# Mutating a nanobody against a heavy-metal transporting ATPase

The target was a sequence from a heavy-metal cation transporting ATPase of the Bacillaceae, possibly a single domain of that protein. The binding site spanned one face of a helix, a neighbouring strand and the adjoining loops, and mixed acidic side chains with hydrophobic ones and an arginine.

Target sequence: MKEMTIFIKEATSEQPVQTLETILMKMDGIERALVDIEDGEVKITYNENQLSQEQIFLRIKQSGMHPSDGGQ

Starting nanobody (VHH, 120 residues): QVQLQESGGGLVQAGGSLRLSCAASGSISSIIMMGWYRQAPGKQRELVAAITRFGATNYANSVKGRFTISRDNAANTVYLQMNSLKPEDTAVYYCNVELKPPGRPAEEYWGQGTQVTVSS

Backbone model:
């Protein structure tokens, strides 16, 4: 298991957070997704043998959201 | 601080049902995830089920279709309904809570564990 931290600018209100929770929690290989609605921080615990960071980013982008790796 | 009180474990015959409860109290307004883990003798602790703030759920493959996680937000309580129990479900079950206070790091709390024993 690995953990990644990303920021999603849309994840600061209830409906986008609910959408994001549903998307991530249904992905095979994701154990936990912790969304902080105050600043859009998302901590994801995932099985790196089943799922890569790139695949997680792609799925979030496909939902119309804008993830970043916390690099400013 | 968060306090967790677990209940509902015990001995049951294969095919039976149990319902676990975990009530959270204290500084609980910032809870973002609740869930259940289990650990059998000689095995690593594993996720059984988790439920997010807004109700999205995740289950281990070995329990899908048999176990249901739910939460009562007014009571700050998470439940695990365990149906069609098998001897392989025998383990200590731990409640887990994650919270994120405004402007502070996330905090994780664990229950003391409750034994579930399924006899054949």
């Amino acid at each position: 298991m690995k953990e990644m931290t990303i920021f999603i600018k849309e994840a600061t209100s209830e409906q986008p957070v609910q959408t994001l929770e549903t998307i991530l929690m249904k992905m095979d290989g994701i154990e936990r997704a912790l969304v902080d609605i105050e600043d859009g921080e998302v901590k994801i615990t995932y099985n790196e043998n089943q799922l890569s960071q790139e695949q997680i980013f792609l799925r979030i982008k496909q939902s119309g959201m804008h993830p970043s790796d916390g690099g400013q | 601080q968060v306090q967790l009180q677990e209940s509902g474990g015990g001995l049951v015959q294969a095919g039976g049902s149990l319902r676990l409860s975990c009530a959270a109290s204290g500084s609980i307004s910032s809870i973002i995830m609740m869930g259940w883990y289990r650990q059998a003798p000689g095995k690593q602790r594993e996720l059984v089920a988790a439920i997010t703030r807004f109700g999205a759920t995740n289950y281990a493959n070995s329990v899908k279709g048999r176990f249901t996680i739910s939460r009562d937000n007014a009571a700050n309580t998470v439940y695990l309904q365990m149906n069609s129990l098998k001897p392989e479900d025998t383990a200590v079950y731990y409640c887990n809570v994650e919270l994120k206070p405004p402007g502070r790091p996330a905090e994780e709390y664990w229950g003391q564990g409750t034994q579930v024993t399924v006899s054949s």

Residues were numbered sequentially along each chain, not by an antibody scheme. Each step introduced mutations into the running best nanobody and was compared with it. All structures and effects on binding were computed, so they are presumably reasonable estimates, but none was measured.

## 1. F54D and K100H

In the binder's CDR2, Phe54 lay against target Glu14, Val17, Gln18 and Glu21, while Lys100 in CDR3 formed a salt bridge with target Asp36. Replacing them with aspartate and histidine was inferior by the score. No reliable pose emerged, perhaps because an acid now faced the glutamates and a complementary positive charge had been removed.

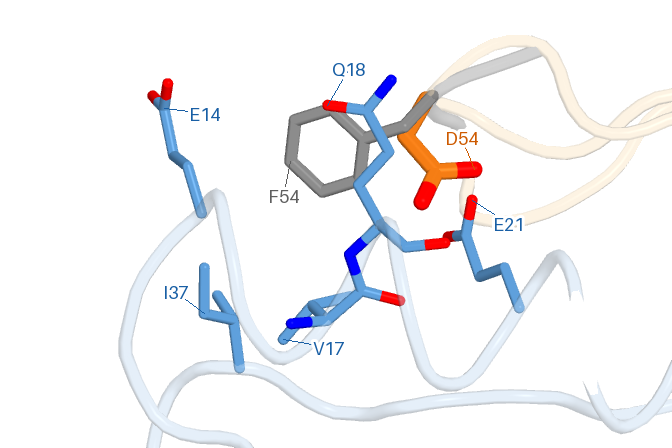
F54D laid onto the earlier pose near target Glu14, Val17, Gln18 and Glu21, with the old side chain gray, the new one orange and target residues blue. Only one of the repeated predictions is pictured each time, with dashes for its possible hydrogen bonds; the discussion ignores those that don't recur across predictions.

## 2. F54E and N58D

Glutamate replaced the same phenylalanine, and aspartate replaced Asn58, which touched target Met25 and hydrogen-bonded to the backbone of target Ile30 and Glu31. This pair proved inferior, and the binder could not be placed with confidence. Two added acids probably suited this acidic surface poorly.

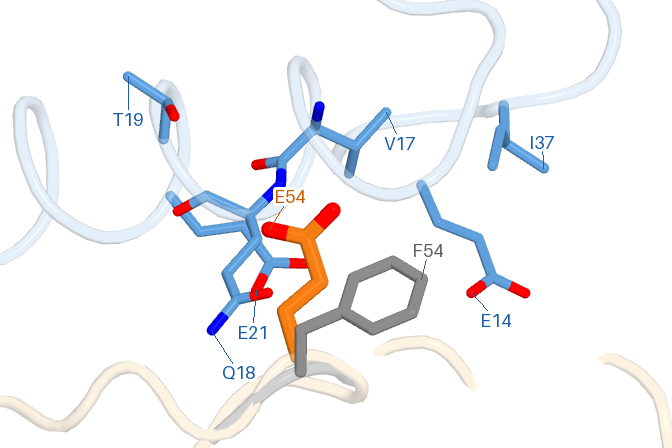
F54E laid onto the earlier pose, beside target Glu14, Gln18 and Glu21.

## 3. T52E and F54I

Binder Thr52 hydrogen-bonded to target Glu21 and touched Met25. It became glutamate, while isoleucine replaced the Phe54 ring on the helix. By the score, the variant was inferior to the starting design, still the running best. Its pose was uncertain, and repulsion from target Glu21 or the loss of the ring could have been responsible.

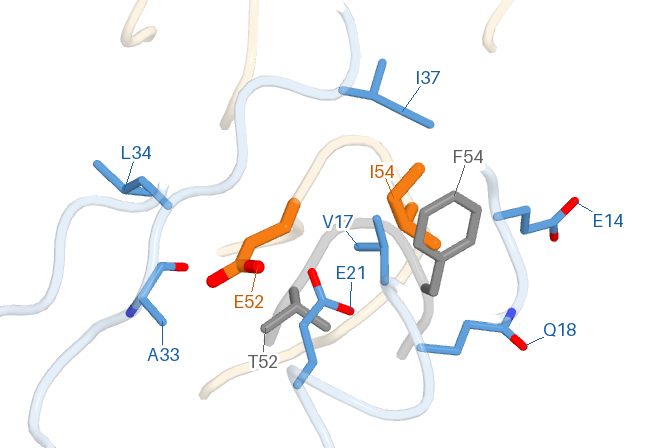
T52E and F54I with target Glu14, Val17, Glu21 and Ala33.

## 4. E98D

This mutation shortened Glu98 in CDR3, which formed a salt bridge with target Arg32 and rested against Leu34. The result was far superior by the score and became the running best. Aspartate kept both contacts, and binder Lys100 gained a salt bridge to target Glu38. The shorter side chain may have let the loop settle more favourably, though its own contacts did not explain so large a gain.

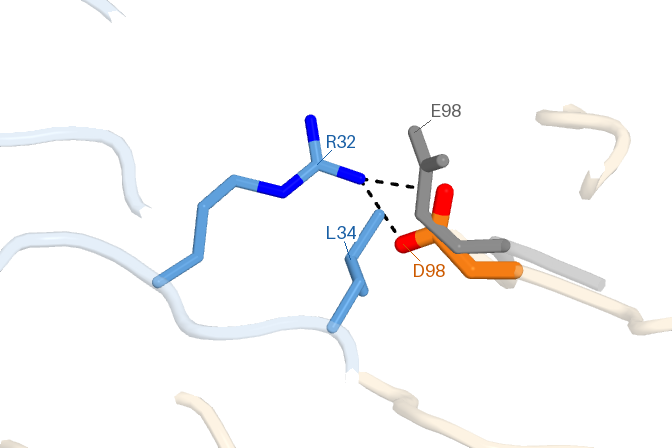
E98D beside target Arg32 and Leu34.

## 5. R53H, F54R, D98S and K100Y

Binder Arg53 only grazed target Glu21 and Ile37, and Phe54 covered the helix. Binder Asp98 paired with target Arg32, and Lys100 with target Asp36 and Glu38. Changing all four gave a far inferior design.

The new Arg54 formed salt bridges with target Glu14 and Glu21, but His53 made no stable contact and Ser98 touched only target Leu34. Tyr100 lay along target Leu34 to Asp36, touched Lys43 and hydrogen-bonded to Glu41, while binder Gly103 lost its backbone bond to target Glu38. The loss of CDR3's charge pairs may have outweighed the gains.

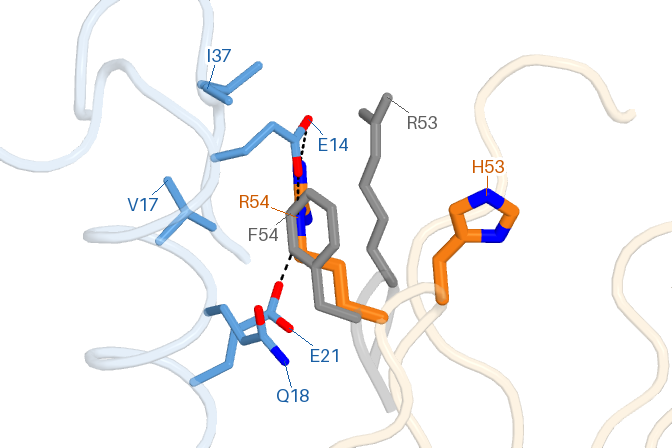
R53H and F54R near target Glu14, Glu21 and Ile37.

## 6. F54Y and N58G

A hydroxyl was added to the Phe54 ring on the target helix, and the Asn58 side chain, which bonded to the backbone of target Ile30 and Glu31, was removed. The score placed this variant far below the running best. Tyr54 kept the phenylalanine's contacts, whereas Gly58 merely brushed target Met25. The missing hydrogen bonds were a plausible cause, uncompensated by a new salt bridge from binder Lys64 to target Asp28, although the tyrosine could not be excluded.

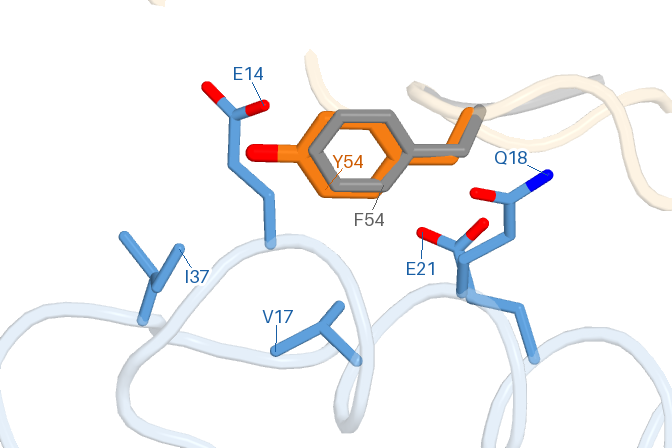
F54Y against target Glu14, Val17, Gln18 and Glu21.

## 7. T52Y

Tyrosine replaced Thr52, which touched target Glu21 and Met25 and hydrogen-bonded to the former. The design was comparable by the score and was not retained. Tyr52 gave up that bond but reached target Arg32 and bonded to the backbone of Ala33. Binder Met33 meanwhile lost contact with target Met25, Arg32 and Ala33, suggesting that one side chain had simply taken over from another.

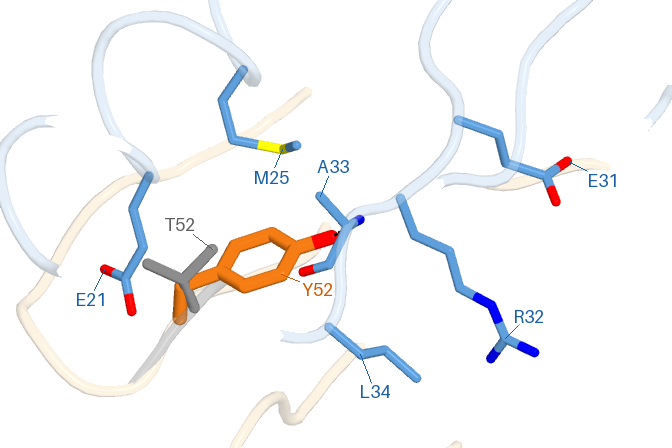
T52Y among target Glu21, Met25, Arg32 and Ala33.

## 8. M33Y and D98Y

Met33 in CDR1 contacted target Met25, Arg32, Ala33 and Leu34, and Asp98 paired with target Arg32 beside Leu34. With tyrosine at both positions the design was superior by the score, and both mutations were carried forward.

Both rings lay against target Arg32 and Leu34, with Tyr33 hydrogen-bonding to the backbone of target Glu31 and Tyr98 to Arg32. Binder Arg53 also gained a backbone bond to target Glu21. Aromatic packing apparently more than repaid the salt bridges lost from binder positions 98 and 108, but neither mutation could be credited alone.

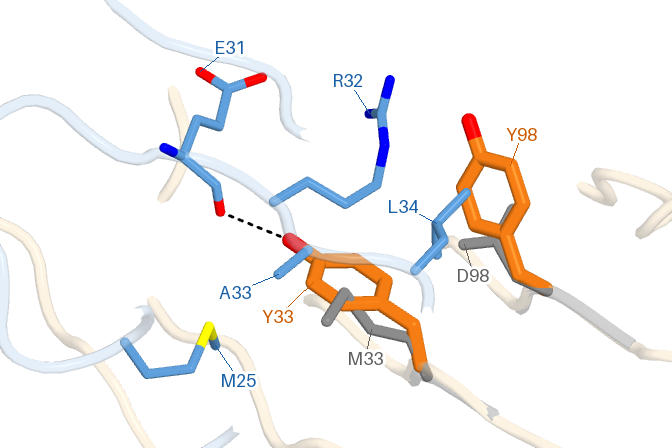
M33Y and D98Y over target Glu31, Arg32 and Leu34.

## 9. F54R

Arginine replaced Phe54, which lay on the target helix and bonded to Glu21 through the backbone. This single mutation was inferior by the score. Arg54 formed salt bridges with target Glu14 and Glu21, but the backbone bonds from binder positions 53 and 54 to that Glu21 disappeared. In this setting, exposed charge pairs evidently did not make up for the ring and those bonds.

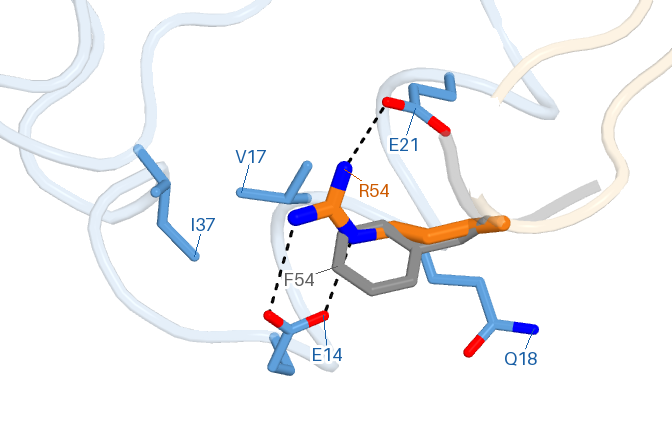
F54R with target Glu14, Val17, Gln18 and Glu21.

## 10. P102R

Pro102 in CDR3, which only skimmed target Glu38, became arginine. The score was essentially unchanged, and the running best stood. Arg102 remained just as peripheral and formed no salt bridge, which probably explained the lack of effect.

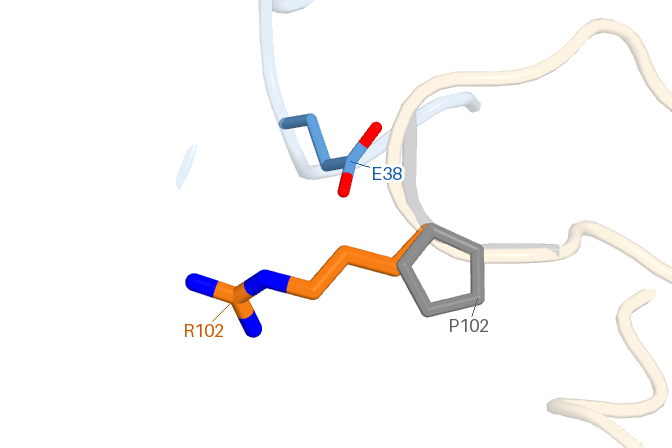
P102R near target Glu38.

## 11. Y33M and A50L

Binder Tyr33, resting on target Arg32 and Leu34 and bonded to the Glu31 backbone, reverted to methionine. Ala50, in slight contact with target Met25, became leucine. The combination was inferior to the running best. Met33 reached target Met25 but lacked the hydrogen bond, and Leu50 touched target Arg32. Binder Asn58 lost contact with target Met25, and Arg53 its bond to Glu21, so the extra bulk may have shifted CDR2.

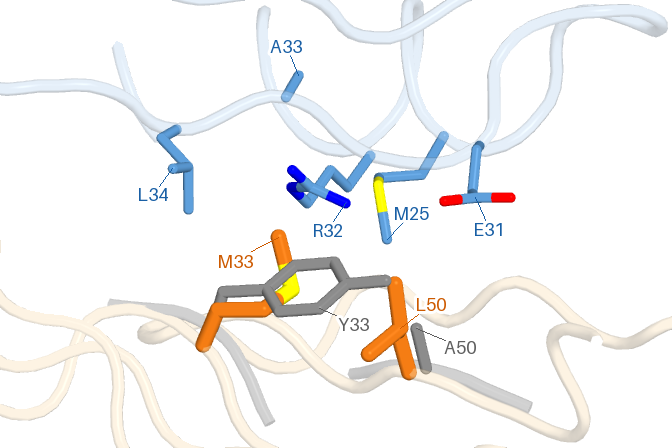
Y33M and A50L near target Met25, Arg32 and Leu34.

## 12. T52Y, F54R, P102R and R104S

Binder Thr52 touched target Glu21 and Met25, Phe54 covered the helix, Pro102 skimmed target Glu38, and Arg104 had no lasting contact. Mutated together, they yielded a design that was superior by the score and became the running best.

Tyr52 bonded to the backbone of target Ala33. Arg54 paired with target Glu14 and Glu21 and made a backbone bond to Gln18, while Arg102 and Ser104 contributed little or no contact. Binder Arg53 now paired with target Glu14, and binder Asn96 and Glu108 re-engaged target Arg32, although binder Tyr33 and Tyr37 lost their bonds to target Glu31.

None of the first three mutations had helped alone, and R104S was never isolated. One reading was that Tyr52 positioned CDR2 so that both its arginines could reach the acidic helix.

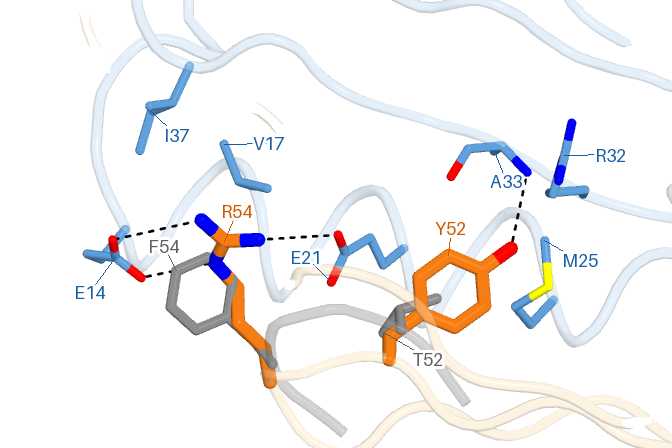
T52Y and F54R with target Glu14, Glu21, Met25 and Ala33.

## 13. N58L and N96Q

Binder Asn58 bonded to the backbone of target Ile30 and Glu31, and Asn96 to target Arg32. Their replacement by leucine and glutamine was far inferior by the score. Leu58 lay against target Met25 and Glu31 but had no polar side chain for bonding, and Gln96 hardly reached target Arg32. Both asparagines may have supplied a polar geometry that packing could not replace.

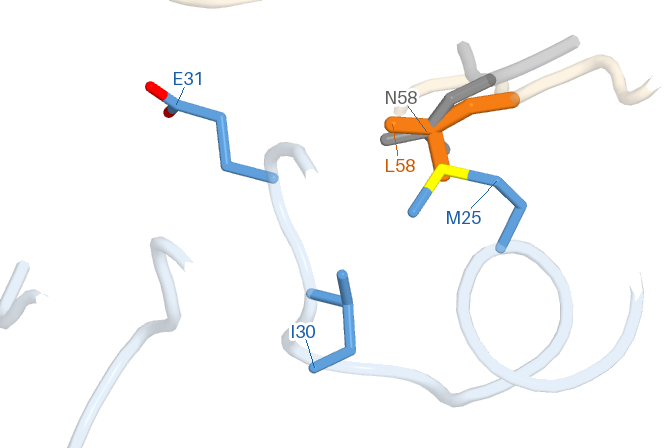
N58L beside target Met25, Ile30 and Glu31.

## 14. R54Y and R102A

Tyrosine replaced Arg54, the partner of target Glu14 and Glu21, and alanine replaced Arg102 at the fringe of target Glu38. A far inferior design resulted. Tyr54 lay along the helix and Ala102 stayed peripheral, but the salt bridges from binder positions 53 and 54 were all gone. That loss seemed the likelier cause, since position 102 made so little contact.

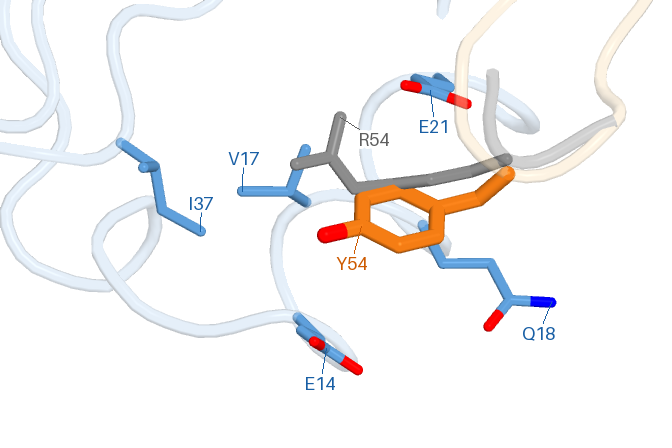
R54Y against target Glu14, Val17, Gln18 and Glu21.

## 15. Y33M and R54F

Two starting residues were restored, in place of Tyr33 on target Arg32 and Leu34 and of Arg54 between target Glu14 and Glu21. By the score, this was inferior. Met33 touched only target Leu34, and Phe54 resumed its original contacts. Binder Arg53 lost its salt bridge and Asn96 its bond to target Arg32, so weaker charge pairing and reduced strand coverage may both have mattered.

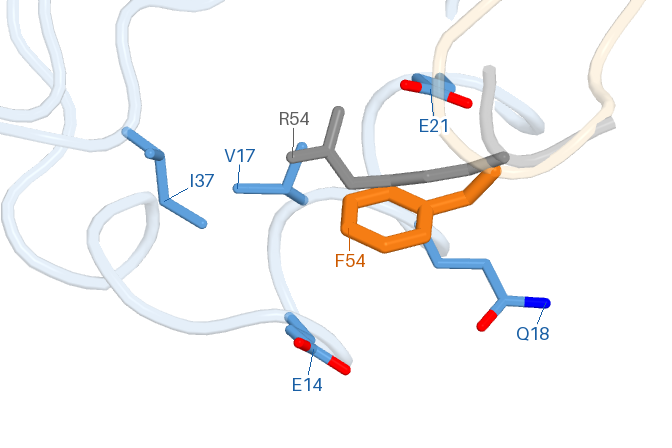
R54F with target Glu14, Val17, Gln18 and Glu21.

## 16. I32F, Y52D, Y98P and E108Y

Binder Ile32 grazed target Val35, Tyr52 spanned target Glu21, Met25 and Ala33, Tyr98 rested on target Leu34, and Glu108 paired with target Arg32. The fourfold mutant was far inferior and had no dependable pose. An acid near target Glu21, a proline constraining CDR3 and a lost salt bridge were all possible causes.

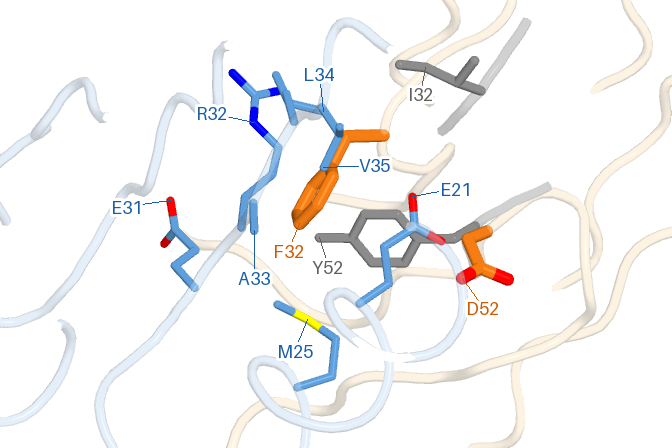
I32F and Y52D laid onto the earlier pose, near target Glu21, Met25, Ala33 and Val35.

## 17. Y52W and R53H

Tryptophan replaced Tyr52, which bonded to the backbone of target Ala33, and histidine replaced Arg53, which paired with target Glu14. The variant fell far below the running best by the score. Trp52 touched more of the target, including Leu24 and Ile30, but lacked the hydrogen bond. His53 made only a backbone bond to target Glu21, and binder Arg54 lost its salt bridge to that residue. Broader packing apparently could not offset the lost polar contacts.

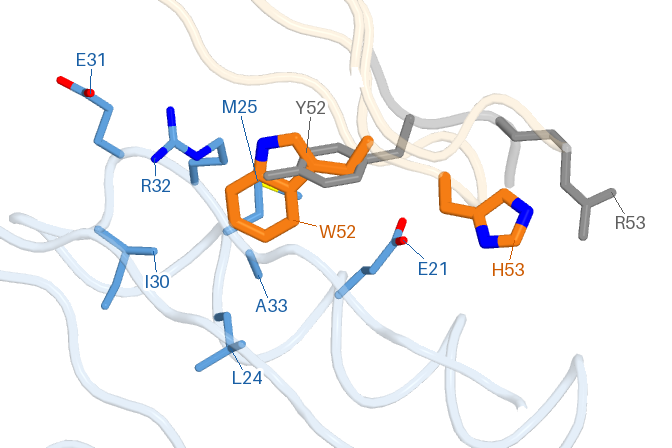
Y52W and R53H with target Glu21, Leu24, Met25, Ile30 and Ala33.

## 18. Y52E and R102P

Tyr52, lying against target Glu21 and Met25, became glutamate, and Arg102 near target Glu38 reverted to proline. This design was far inferior by the score. Pro102 remained marginal, and Glu52 kept the bond to the target's Ala33 backbone but brought its charge close to Glu21. Repulsion there was the likely problem, accompanied by the loss of binder Asn96 and Glu108 contacts with target Arg32.

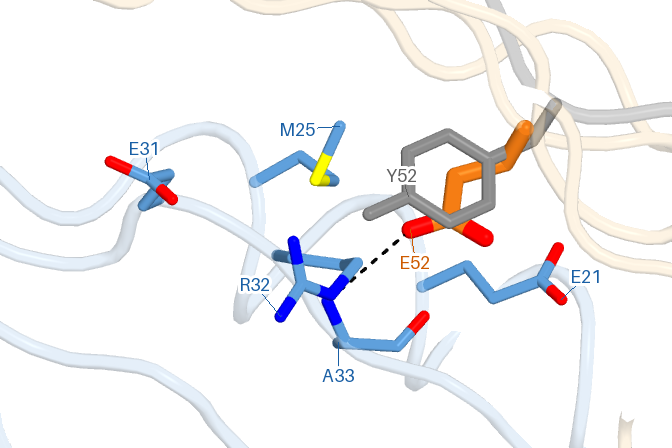
Y52E beside target Glu21, Met25 and Ala33.

## The best design and the preferences of the site

The design from step 12 was the best overall. It was far superior to the start by the score, had a confidently predicted interface, and carried M33Y, T52Y, F54R, E98Y, P102R and R104S.

Final nanobody: QVQLQESGGGLVQAGGSLRLSCAASGSISSIIYMGWYRQAPGKQRELVAAIYRRGATNYANSVKGRFTISRDNAANTVYLQMNSLKPEDTAVYYCNVYLKPRGSPAEEYWGQGTQVTVSS

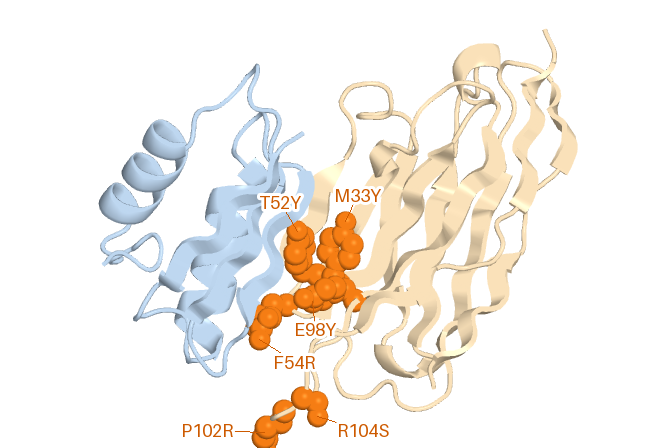
The final complex, with the target pale blue, the binder pale orange and side chains that differ from the start as orange spheres.

On the target helix, the predictions favoured binder Arg53 and Arg54 facing Glu14 and Glu21, but Arg54 was advantageous only in the combination that included Tyr52. That tyrosine linked target Met25 with the Ala33 backbone, while binder Asn58 held the backbone of target Ile30 and Glu31.

Along the strand, the predictions favoured binder Tyr33 and Tyr98 over target Leu34, with the short polar Asn96 and acidic Glu108 meeting target Arg32. Beyond it, a positive side chain, binder Lys100, suited target Asp36 and Glu38. Binder positions 102 and 104 offered little direct contact.

The predictions disfavoured every variant that introduced an acid at binder position 52 or 54, or replaced Arg53, Asn58 or Lys100, although these mutations always came with others. Extra bulk at the expense of hydrogen bonds and salt bridges also fared poorly.